Interviewer: The target is a DUF3310 domain-containing protein from Pseudomonadota.

Target sequence: MKFNELQNINELTTYVESTYSKHYASANGVQSMDLISASGLGLDFCLGNVLKYASRYGKKNGANREDLMKIMHYTLLAINEHDLKESDNET

Starting minibinder: SLEEDERLERTARDLLEELEADYRDWLETSADSPVAEIVRRTYERVAPALREMIREFGERVRRRRRQ

Co-folded model of the target and the binder:
Amino acid sequence: MKFNELQNINELTTYVESTYSKHYASANGVQSMDLISASGLGLDFCLGNVLKYASRYGKKNGANREDLMKIMHYTLLAINEHDLKESDNET
Amino acid sequence: SLEEDERLERTARDLLEELEADYRDWLETSADSPVAEIVRRTYERVAPALREMIREFGERVRRRRRQ
Repeated sequence: MKFNELQNINELTTYVESTYSKHYASANGVQSMDLISASGLGLDFCLGNVLKYASRYGKKNGANREDLMKIMHYTLLAINEHDLKESDNET
Repeated sequence: SLEEDERLERTARDLLEELEADYRDWLETSADSPVAEIVRRTYERVAPALREMIREFGERVRRRRRQ
């Protein structure tokens, strides 16, 4: 792929898997997302974080590649939150 | 279970601490962003929800330890 899309998708998969093995709270970690989703704020939280990391890119000691990974991960989590909303509305 | 409630309280505390630190760092560099109001509003909704969870889980833990 001309823009390294497959390589970056594979790296995102590795990044996402790493968030499952952390033993302390990370905002995009499984335990954290379970709590935030239970409060009803899951979709808003994910979209807010997409905007937060986009707005700070390049401002904290230069370009931060991890912030771009976080944007993609929070977008994936937002899809899951959207789908949970659709499931709740069908019951 | 007591162990589950202890884990949930600890998770909520750790998350709130991380979110507070991360929000403070973001303010130092990005408070003038065009999206700052949305980011601030998100934090102002999530942080109180976590504080309430910490309080609720803590009450469950104390109640179960008395039994």

Designer: Every structure and outcome here comes from computer prediction, with nothing measured.

Interviewer: What do the binder mutations V46A and A49G do?

Designer: Predicted binding is much weaker, with no reliable pose. In the binder's second helix, V46 rests against target L41 and F45, while A49 grazes target S39 and L41. Shrinking both probably removes hydrophobic contact, and glycine may loosen the helix.

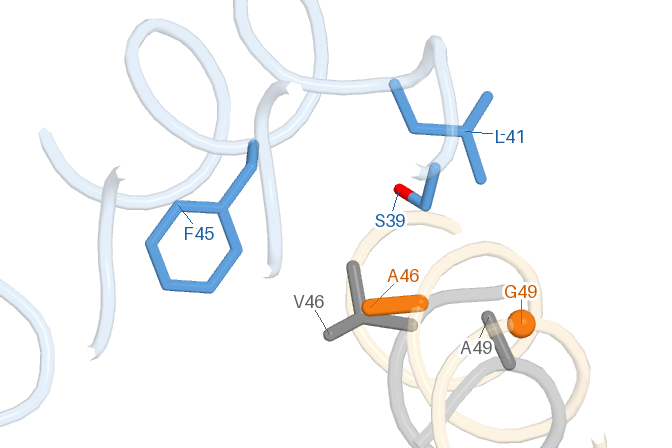
V46A and A49G near target S39, L41 and F45, with old side chains gray, new ones orange and target residues blue. Each close-up shows one of several predicted models, with close polar atoms joined by dashes; some don't hold up in repeat predictions, and the text doesn't count them.

Interviewer: And L15E with A49P?

Designer: Computed binding goes down sharply, leaving the placement uncertain. L15, in the first helix, nestles against target A27, S32 and I36. Glutamate could bury a charge there, and proline tends to break helices.

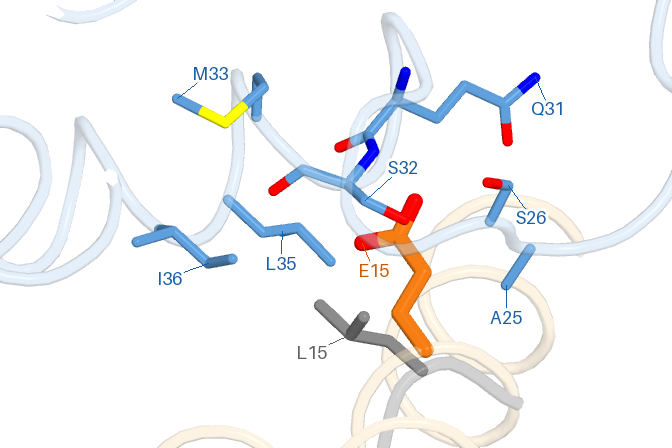
L15E, overlaid on the earlier pose, near target S32 and I36.

Interviewer: What about D14F and R45H?

Designer: This candidate is predicted to bind far more weakly, with no dependable structure. Binder D14 has no steady partner, but R45 lies against target L41 and forms a salt bridge with D44. Histidine, shorter and mostly neutral, probably cannot replace that.

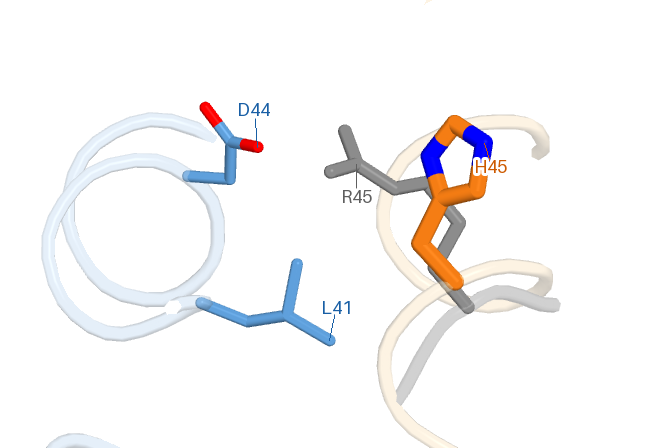
R45H beside target L41 and D44.

Interviewer: S30K with R45E?

Designer: Predicted binding is much weaker, and the pose is unresolved. Binder loop residue S30 skims target S55, R56 and K59, so lysine would approach positive charges, while the new glutamate would face target D44. Either could repel.

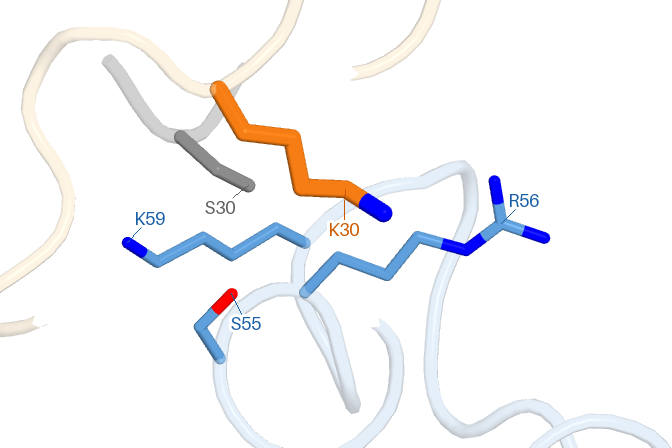
S30K, overlaid on the earlier pose, near target S55, R56 and K59.

Interviewer: How do L15F and V35A fare?

Designer: Computed binding drops steeply, without a trustworthy pose. Phenylalanine may crowd the space leucine fills, and alanine may lose the contact that binder V35, in the second helix, makes with target L51.

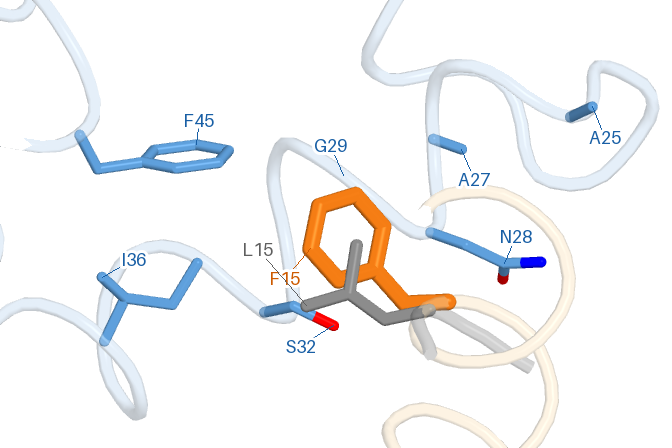
L15F near target A27, S32 and I36.

Interviewer: And L15I with A49I?

Designer: Predicted binding is far weaker, with no convincing placement. Isoleucine branches closer to the backbone than leucine and adds bulk over alanine, so either position may fit badly.

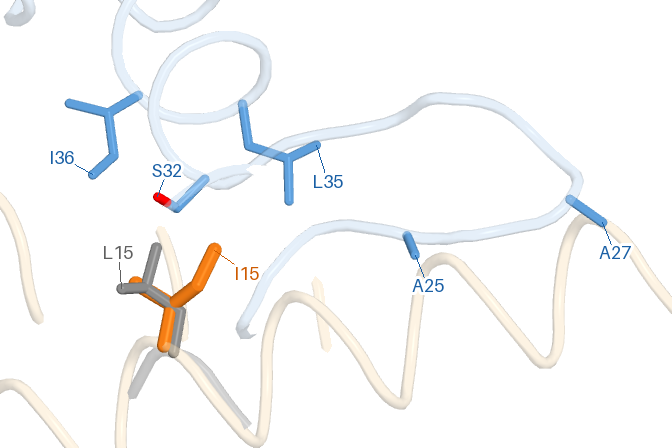
L15I near target A27, S32 and I36.

Interviewer: What happens with W26Y and R64A?

Designer: The candidate is predicted to bind more tightly and becomes the current lead, keeping both mutations. Like tryptophan, the first helix's Y26 lies against target K52 and hydrogen-bonds to S55, but it also reaches R56. A ring with a polar tip plausibly suits these long basic side chains. Binder position 64 has no steady contact either way, though its contribution cannot be excluded.

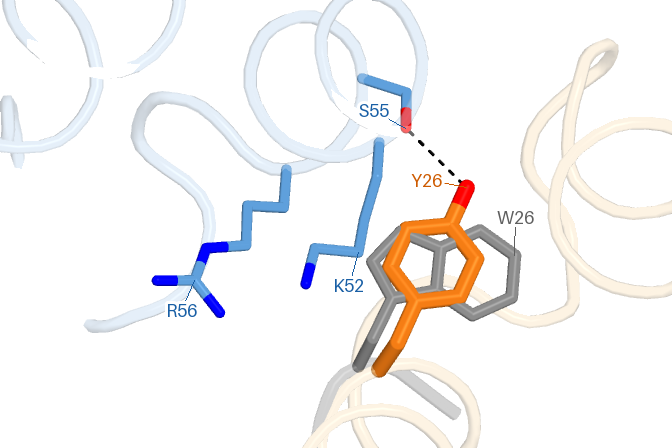
W26Y beside target K52, S55 and R56.

Interviewer: T11E and S33H, on that lead?

Designer: Computed binding goes down. T11, in the first helix, hydrogen-bonds to target Q31 and touches both Q31 and L35; glutamate keeps only the Q31 packing. In the binder's loop, H33 gains firmer contact with target S55, but binder E18 loses its hold on target S26 and A27.

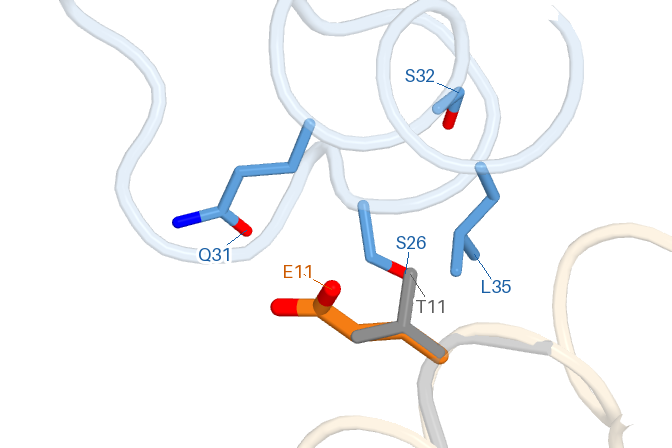
T11E near target Q31 and L35.

Interviewer: What about D32E with A49L?

Designer: Predicted binding is much weaker, and no clear pose emerges. Binder loop residue D32 forms a salt bridge with target K59. Glutamate preserves the charge, so I suspect leucine crowds target S39 and L41, though neither mutation is isolated.

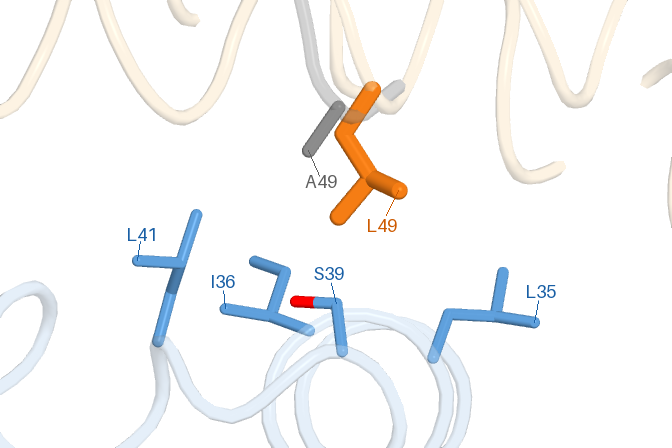
A49L near target S39 and L41.

Interviewer: And S30V with M53Q?

Designer: Predicted binding is stronger, so both carry forward into the current lead. V30 settles against target R56, which serine only brushed. In the second helix, methionine touched target L35 and S39; glutamine keeps the L35 contact and hydrogen-bonds to its backbone. Either could help.

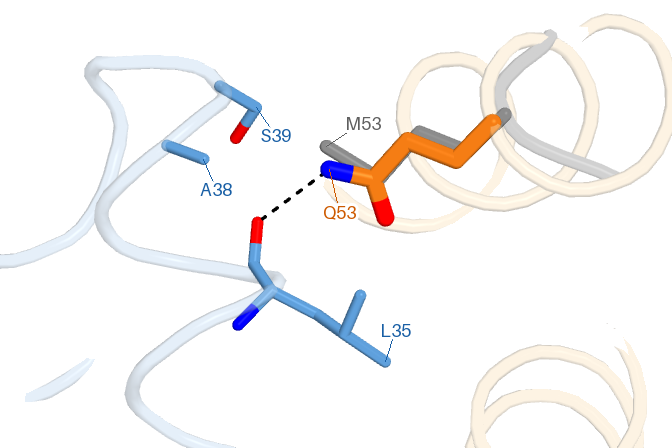
M53Q near target L35, A38 and S39.

Interviewer: How about T11A and E18N?

Designer: The pair is predicted to bind more weakly than the current lead. Alanine loses the hydrogen bond to target Q31 and the contact with L35. Further along that helix, N18 trades packing on target S26 for a hydrogen bond to A25's backbone, apparently without compensating.

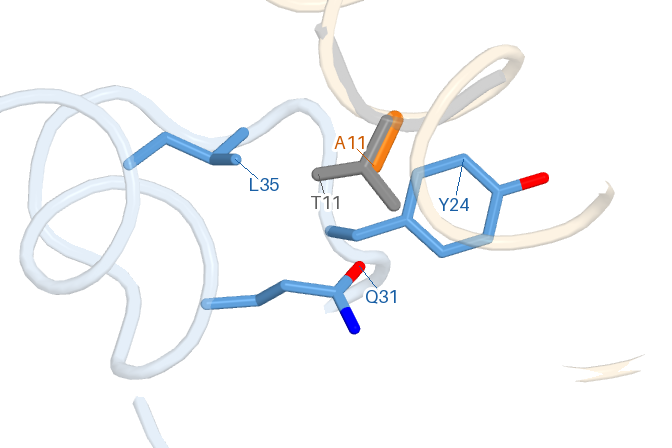
T11A near target Q31 and L35.

Interviewer: T11V with V30P?

Designer: Computed binding falls a long way, and the pose is unreliable. Valine has threonine's shape but no hydroxyl for target Q31, while proline may reshape the binder's loop beside target R56.

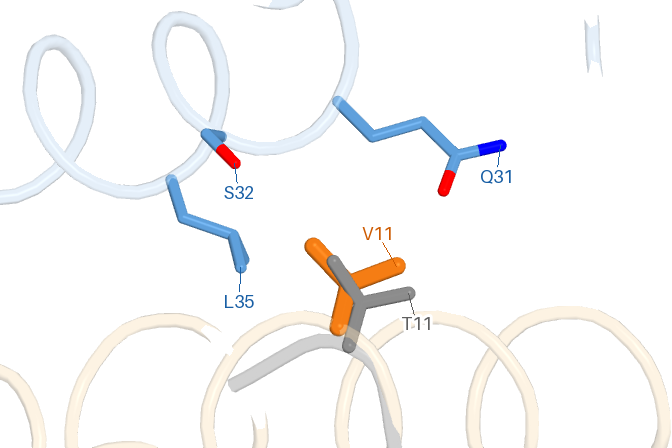
T11V, overlaid on the earlier pose, near target Q31 and L35.

Interviewer: What do L15F and Y26F do together?

Designer: Predicted binding is far weaker. F15 leaves target A27 and I36 for N28, G29 and F45, and binder T11 loses its hydrogen bond, suggesting a shifted helix. F26, lacking a hydroxyl, keeps target K52 but loses R56 and the bond to S55.

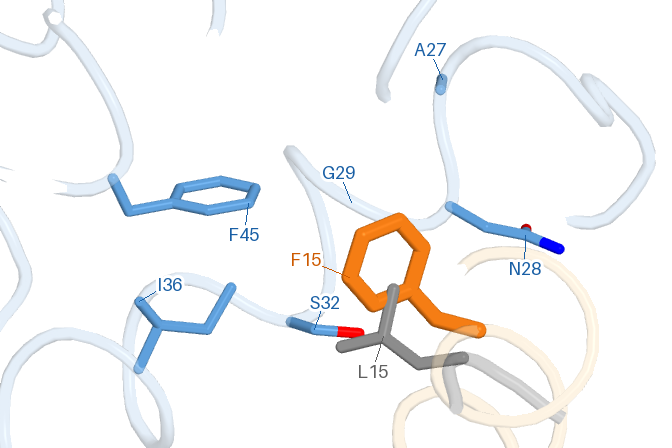
L15F among target N28, G29, S32 and F45.

Interviewer: And R7E with L15A?

Designer: Computed binding goes down heavily. Binder position 7 only grazes target Q31 with either charge. A15 retains just target S32, probably leaving a gap. Binder L19 also loses target F45, and binder D22 its salt bridge with target R56.

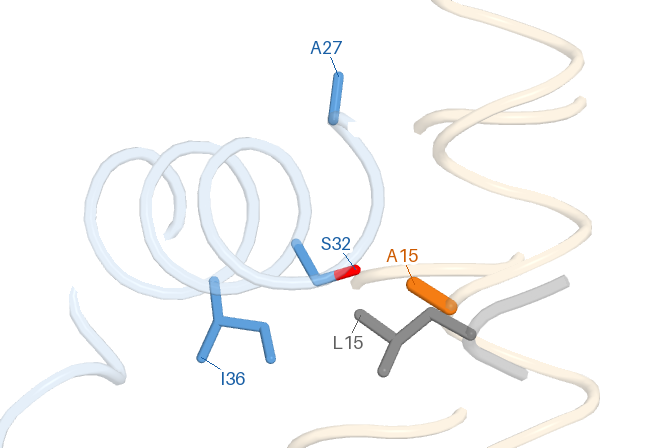
L15A near target A27, S32 and I36.

Interviewer: What about R7E with Q53M?

Designer: Predicted binding is about the same, so the current lead stays. Methionine exchanges the backbone hydrogen bond for packing across target L35, A38 and S39, and binder T11 loses its bond to target Q31. Neither bond seems indispensable. With R7E tolerated here, L15A likely drove the previous drop.

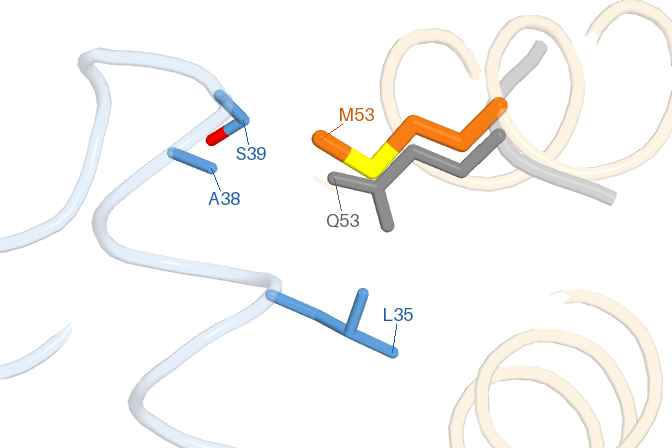
Q53M beside target L35, A38 and S39.

Interviewer: Y23F and T42V?

Designer: Computed binding is essentially unchanged, and neither is kept. Binder Y23 lightly touches target F45, N49 and K52, whereas phenylalanine has no steady contact. Binder position 42 skims target D44, F45 and G48 either way. Both hydroxyls appear dispensable.

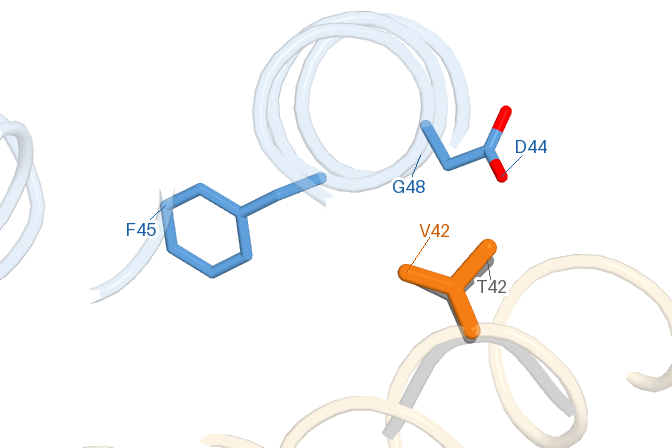
T42V near target D44, F45 and G48.

Interviewer: How do L50Y and Q53E fare?

Designer: This candidate is predicted to bind much more weakly. Binder L50 hardly reaches target L35; tyrosine presses on L35 and I36 and hydrogen-bonds to S32. But E53, with no side-chain donor, leaves L35 for target A38 and S39, and binder T11 loses Q31 and L35. The new contacts may displace more useful ones.

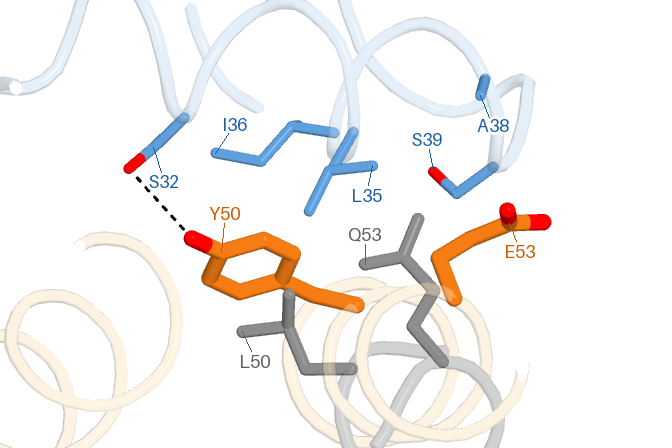
L50Y and Q53E near target S32, L35, I36, A38 and S39.

Interviewer: And E18R with Q53W?

Designer: Predicted binding is much weaker. R18 swaps packing on target S26 for a hydrogen bond to S32. W53 touches target L35 without the backbone bond, and binder T11 again loses Q31 and L35. The larger side chains may push the helices out of position.

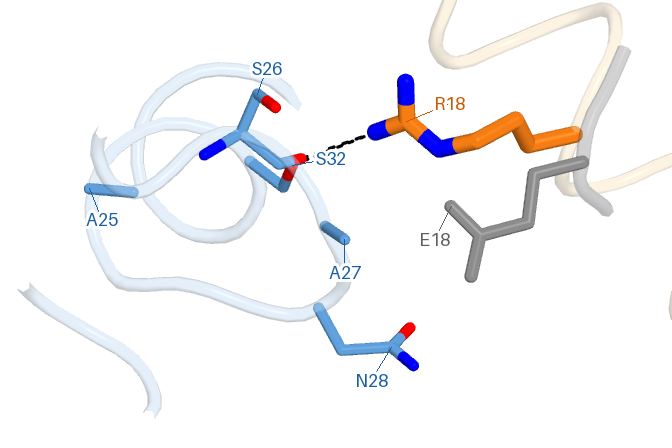
E18R near target S26 and S32.

Interviewer: Which design is best overall?

Designer: The current lead, carrying W26Y, S30V, M53Q and R64A. Its modelled interface is confident, and its predicted binding is far stronger than the starting design's.

Its sequence: SLEEDERLERTARDLLEELEADYRDYLETVADSPVAEIVRRTYERVAPALREQIREFGERVRRARRQ

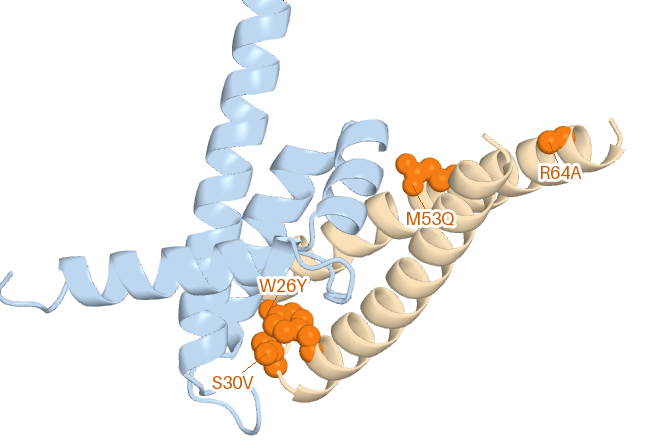
The final complex, target pale blue and binder pale orange, with mutated side chains as orange spheres.

Interviewer: What does this target want from a binder?

Designer: The predictions favor closely fitted hydrophobic side chains: binder L15 against target A27, S32 and I36, L19 and V46 against target F45, I38 and V39 against target L51, and F57 against target L35. Binder T11 suits target Q31 and L35, and position 53 accepts glutamine or methionine.

They also favor complementary charges, with binder D22 meeting target K52 and R56, and binder R45 meeting target D44. Binder Y26 offers a ring for target K52 and R56 and a hydroxyl for S55, with compact V30 alongside.

Mutations come in pairs, so individual blame is tentative. Still, the predictions argue against replacing binder T11, L15, R45 or A49, adding bulk near target L35, introducing proline at the interface, or bringing like charges together.